User: The target is the arthropod peptidyl-prolyl cis-trans isomerase Fkbp12.

Target sequence: MGVQVVPIAPGDGSTYPKNGQKVTVHYTGTLDDGTKFDSSRDRNKPFKFTIGKGEVIRGWDEGVAQLSVGQRAKLICSPDYAYGSRGHPGVIPPNSTLTFDVELLKVE

Starting minibinder: QNERLRKELKSKYKEYRREFQEAKTAEELEKLIRKIDREIERILELMAEASRTGKLDYDMLKEKLWRHLNLNIRVSEKLAAQ

A model of the two together, with the target as the first chain:
């Protein structure tokens, strides 16, 4: 239950996001069946958000905070840390576990 | 058209975030959820138009879709905790 952080590649080991900082990531999101539902890499545009402020699902606010700059990791988000029992029809099925391949590019 | 739409969607998102910060009652949260759901459906329709015609910026619309979806799940979580 929650978010599991599975390392793929190391970061700098010292620069971690603090609540209220702007972070820049690349990500690829997949459903349990391996279906890609979104990717910032396909758009060639990193995604920016302010961490710890509920701009993203709970799995990201908690999971990205565990990455240092340069780190790439899988964030495996249980439904209650993602879009819950509700999901959104036609976009994310109900009760979906979501896996995000996330690379933390910048904290400012 | 795309720049005007981008600015409109950004402005609406900021309005909904302000409403979320200020909401105090379950009724206010429920009303906000419905507002955001309508906007999500509108964005989905615009994405379909972008795919069909190539005249709208699909990638921009998809980013705005996720921002609205992410906000709406947070509002829904707060309502459920009431």
């Amino acid at each position: 239950m929650g978010v599991q952080v599975v390392p793929i590649a190391p970061g700098d080991g010292s620069t971690y996001p603090k609540n209220g900082q702007k972070v820049t990531v690349h990500y690829t999101g997949t459903l349990d069946d391996g279906t890609k539902f979104d990717s910032s890499r396909d758009r060639n545009k990193p995604f920016k958000f302010t961490i710890g402020k509920g701009e993203v699902i709970r799995g990201w606010d908690e999971g990205v905070a565990q990455l240092s700059v340069g780190q790439r990791a899988k964030l495996i988000c249980s439904p209650d840390y993602a879009y819950g029992s509700r999901g959104h029809p036609g976009v994310i099925p109900p009760n979906s576990t979501l896996t995000f391949d996330v690379e933390l590019l910048k904290v400012e | 058209q795309n720049e005007r739409l981008r600015k409109e969607l950004k402005s609406k998102y900021k309005e909904y975030r302000r409403e979320f910060q200020e909401a105090k009652t379950a009724e206010e949260l429920e009303k906000l959820i419905r507002k955001i759901d309508r906007e999500i459906e509108r964005i989905l329709e615009l994405m379909a138009e972008a795919s069909r015609t190539g005249k709208l910026d699909y990638d921009m619309l998809k980013e705005k879709l996720w921002r609205h979806l992410n906000l709406n799940i947070r509002v829904s979580e707060k309502l459920a905790a009431q």

Advisor: Every structure and binding outcome discussed here is a computed prediction rather than a measurement.

User: What's the binder mutation R67->D likely to do to binding?

Advisor: It is predicted to diminish it greatly. R67, on the binder's third helix, lies against target F47 and hydrogen-bonds to the backbone of target K48. The mutant cannot be placed reliably, probably because aspartate is too short to cover the ring and cannot donate that bond.

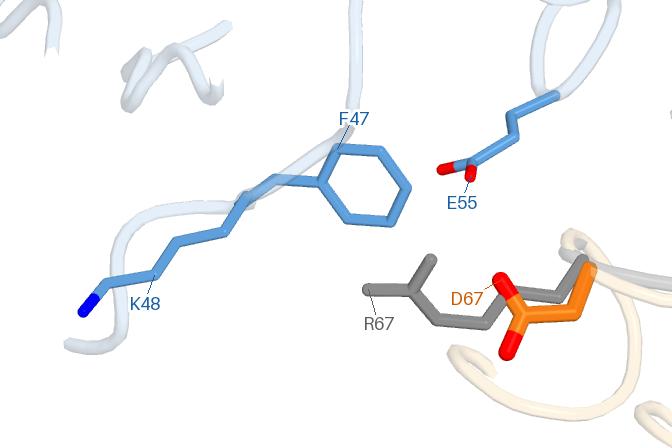
R67->D overlaid on the earlier pose near target F47, K48 and E55, with the old side chain gray, the new one orange and target residues blue. In every panel, a dashed line is a polar contact in that particular model; some don't hold up in repeat predictions, and the text doesn't count them.

User: I'm worried R74->Y + S76->Q might wreck binding. Should I be?

Advisor: Yes, binding is predicted to worsen sharply. On helix 3, R74 bonds to the target's V56 backbone and forms a salt bridge with its D61, while S76 hydrogen-bonds to target R86. No dependable pose emerges, and this pair alone cannot show which mutation is responsible.

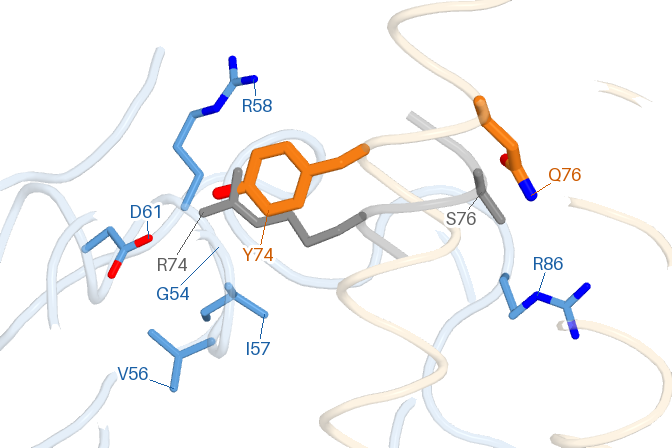
R74->Y + S76->Q with target V56, R58, D61 and R86.

User: I'm thinking about K62->R. Worth it?

Advisor: Probably not; binding is predicted to fall. At this helix 3 position, both side chains bond to the backbone of target F37 and pair with target D38. Arginine also brings its positive charge near target R43, so repulsion may explain the loss.

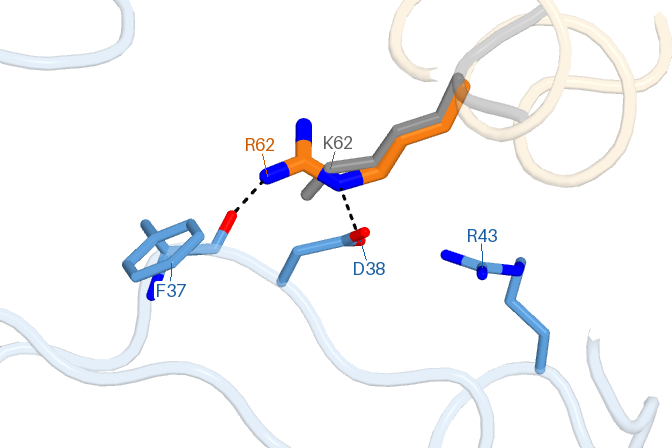
K62->R with target F37, D38 and R43.

User: Does K62->A + N72->D favour binding or disfavour it?

Advisor: It strongly disfavours it in the prediction. Alanine gives up the bonds to target F37 and D38, while D72, further along helix 3, turns a glancing contact with target R86 into a salt bridge. Binder W66 also trades target V91 and I92 for F100. Losing the lysine plausibly outweighs the new bridge, though the effects are not separated.

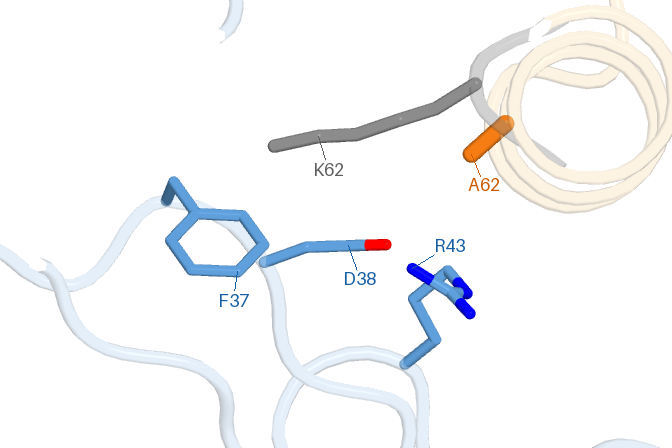
K62->A with target F37, D38 and R43.

User: Does the E77->G mutant weaken or strengthen the association?

Advisor: It weakens the modelled association severely. E77, late in helix 3, rests against target R58, and with glycine there is no reliable pose. The mutation removes a negative charge beside that arginine and may also loosen the helix.

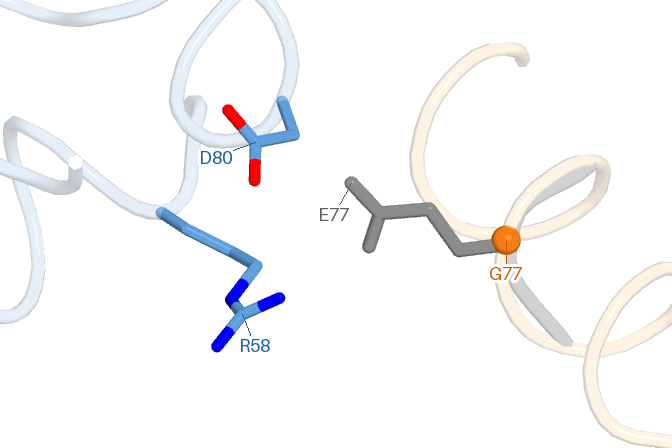
E77->G overlaid on the earlier pose, with target R58 and D80.

User: What's Y13->K likely to do?

Advisor: Expect much weaker binding. Y13, on helix 1, only grazes target E55, yet with lysine the binder adopts a different pose, in which K13 has no consistent partner. That small lost contact does not explain so large a drop.

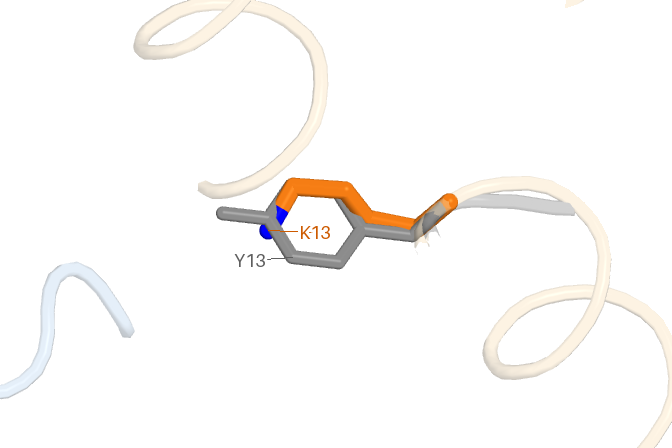
Y13->K with the old binder overlaid on the new pose and no target residue close enough to draw.

User: Should I worry that D59->G might wreck binding?

Advisor: No, it is predicted to enhance it, and this mutant becomes the baseline. D59, early in helix 3, sits against target R43, which glycine scarcely reaches. The contacts offer no clear reason for the gain.

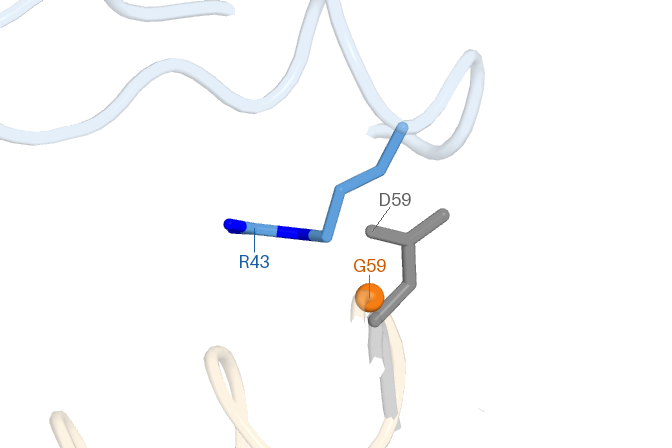
D59->G with target R43.

User: I'm considering I40->H + L44->W on that baseline. Worth it?

Advisor: Probably not; predicted binding falls. On helix 2, I40 touches target H88, and L44 brushes target H88 and V91. Both replacements reach target Y83 and hydrogen-bond to H88, but the pose shifts. Despite further new contacts, binder R17 loses its bonds to the target backbone at K53 and G54, as does binder K62 at F37. The added bulk may displace the binder.

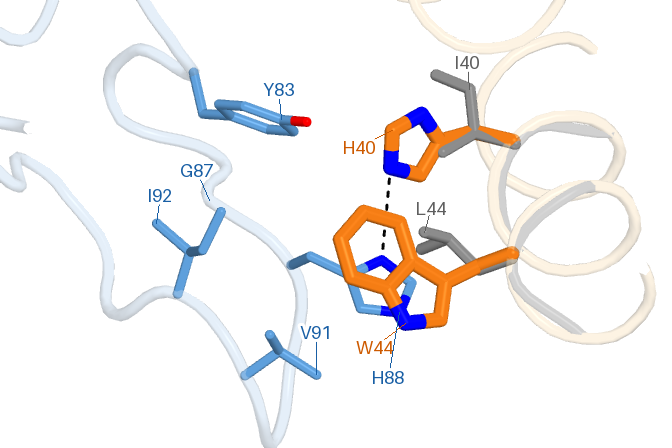
I40->H + L44->W near target Y83, H88 and V91, with the old binder overlaid on the new pose.

User: Does Y13->W + W66->K favour binding or disfavour it?

Advisor: It heavily disfavours predicted binding, leaving no trustworthy pose. Y13 hardly meets the target, whereas W66, on helix 3, nestles among target F37, Y83, V91 and I92 and bonds to D38. A charge in that largely hydrophobic pocket is the likelier problem, but both positions change together.

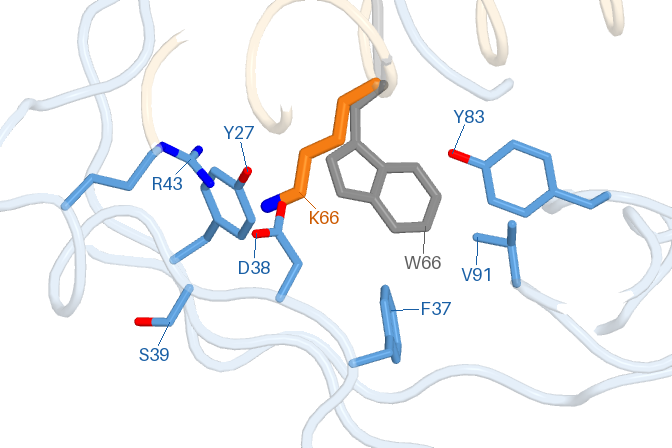
W66->K overlaid on the earlier pose, with target F37, D38, Y83 and V91.

User: Does Y13->W + S76->Q weaken or strengthen the association?

Advisor: It strengthens it in the prediction, and both mutations join G59 in the baseline. Tryptophan lies against target E55, which tyrosine only skims. Glutamine keeps serine's hydrogen bond to target R86 and adds packing there. Binder R17 loses its bond to target G54. Longer reach may help at either mutated site, so neither gets sole credit.

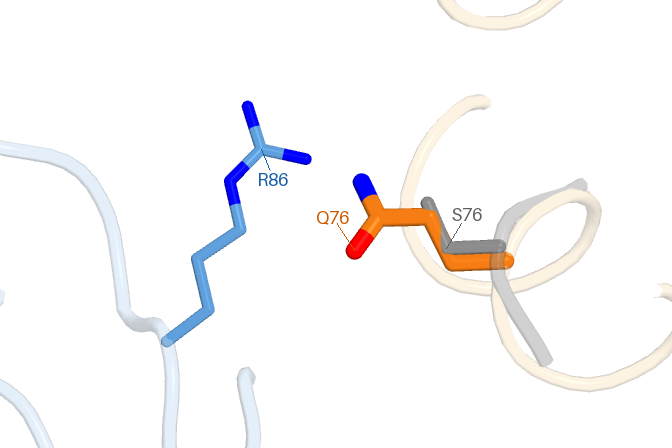
S76->Q with target R86.

User: What's L69->F likely to do to binding?

Advisor: It is expected to diminish it greatly. L69, on helix 3, contacts target H88, and phenylalanine extends to target Y83 and G87 as well. The extra contacts don't account for the loss, although the rigid ring may fit poorly against this loop.

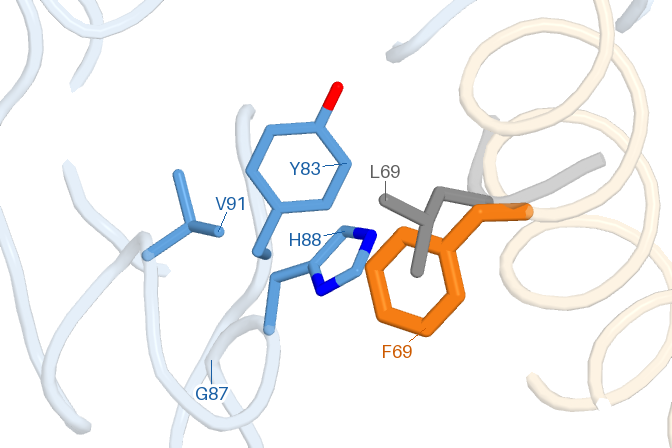
L69->F with target Y83, G87, H88 and V91.

User: I'm worried R17->F might wreck binding. Should I be?

Advisor: No, a gain is predicted, and F17 enters the baseline. This helix 1 position gives up a salt bridge with target E55 but still lies against it, and now touches target K53 too. The ring may suit the hydrocarbon stretches of those charged side chains.

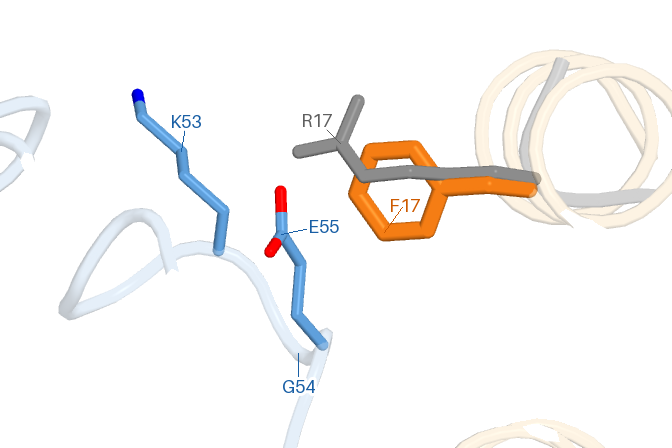
R17->F with target K53, G54 and E55.

User: How about I73->W? Is that worth making?

Advisor: Probably not; a steep fall in binding is predicted. I73, on helix 3, rests on target Y83. Tryptophan keeps that contact, adds target A82 and G84, and bonds to the A82 backbone. However, binder R74 loses its packing against target V56, and binder Q76 its hydrogen bond to target R86, suggesting that the large ring unsettles its neighbours.

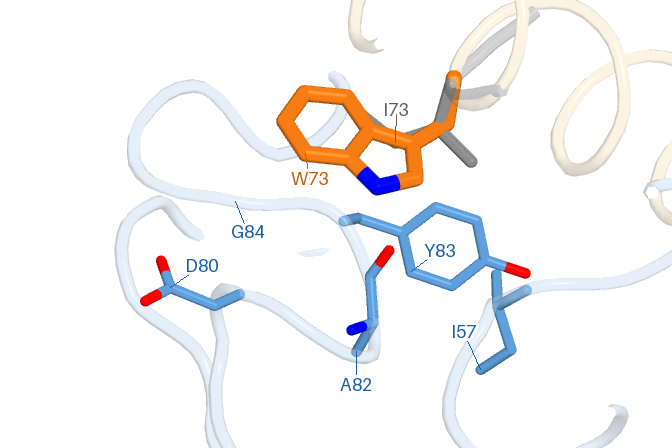
I73->W with target A82, Y83 and G84.

User: Does R74->Y alone favour binding or disfavour it?

Advisor: It strongly disfavours computed binding, and the mutant has no dependable pose. R74 runs along target G54, V56, I57 and R58, bonding to the V56 backbone and pairing with D61. Tyrosine cannot supply that charge or the same hydrogen-bond geometry. This suggests that R74->Y is enough to explain the poor result of R74->Y + S76->Q.

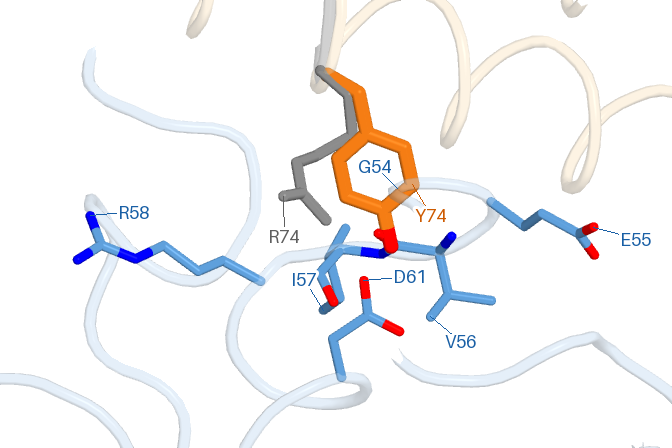
R74->Y overlaid on the earlier pose, with target G54, V56, R58 and D61.

User: Does the W66->F mutant weaken or strengthen the association?

Advisor: It strengthens the modelled association and becomes the baseline. Tryptophan contacts target F37, D38, Y83, V91 and I92, whereas phenylalanine settles among target Y27, F47, W60 and F100. Binder L44 also gains contact with target V91. The smaller ring seems to fit the pocket's aromatic lining well enough to outweigh the lost hydrogen bond to D38.

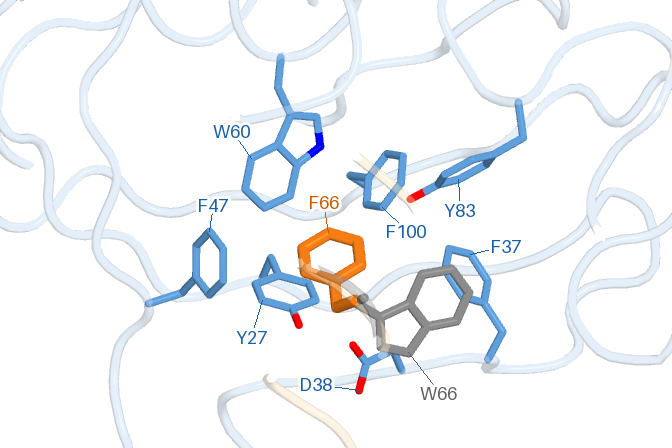
W66->F with target Y27, F37, D38, F47, W60 and F100.

User: What's N70->Y likely to do?

Advisor: Much weaker binding is predicted. N70, on helix 3, touches target V56 and hydrogen-bonds to target Y83. Tyrosine contacts both, plus target I57, but loses the bond. Binder F66 also moves from target Y27 and F47 toward F37, D38 and V91, so the bulk may spoil its seating.

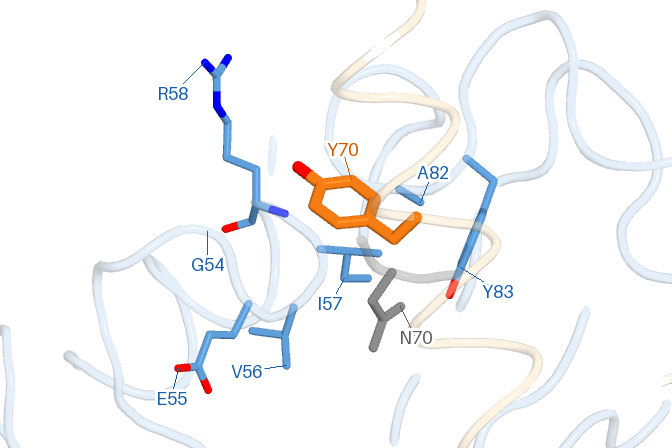
N70->Y with target V56, I57 and Y83.

User: Which design comes out best, and what does this target want from a binder?

Advisor: The best carries Y13->W + R17->F + D59->G + W66->F + S76->Q. It is predicted to bind far better than the start, with a confidently modelled interface.

Its sequence: QNERLRKELKSKWKEYFREFQEAKTAEELEKLIRKIDREIERILELMAEASRTGKLDYGMLKEKLFRHLNLNIRVQEKLAAQ

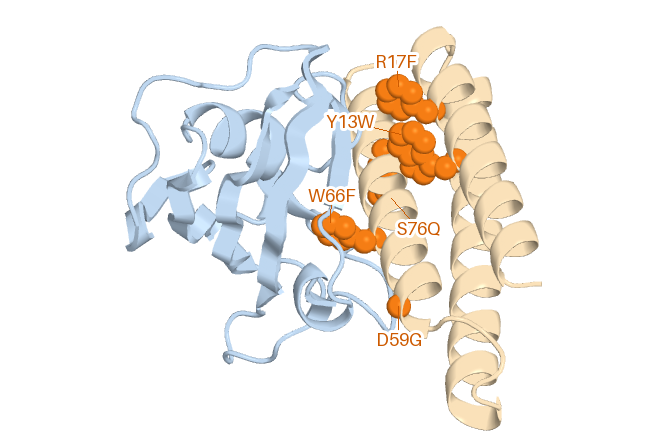
The whole final complex, with the target pale blue, the binder pale orange and side chains that differ from the start as orange spheres.

The predictions favour an interface carried by the binder's third helix, with phenylalanine at 66 in the target's aromatic pocket. Around it, they favour polar side chains that reach specific target partners: lysine at 62 for F37 and D38, arginine at 67 for F47 and K48, asparagine at 70 for Y83, arginine at 74 for V56 and D61, and glutamate at 77 for R58.

On helix 1, phenylalanine at 17 suits target K53 and E55. Tryptophan at 13 and glutamine at 76 are supported as a pair, and glycine is preferred to aspartate at 59 for reasons the contacts leave open.

The predictions argue against lysine at 13, glycine at 77, replacing the basic residues at 62, 67 and 74, and probably a charge at 66. They also disfavour large rings at 69, 70 and 73, or rings at 40 and 44 together, where touching more of the target comes with weaker predicted binding.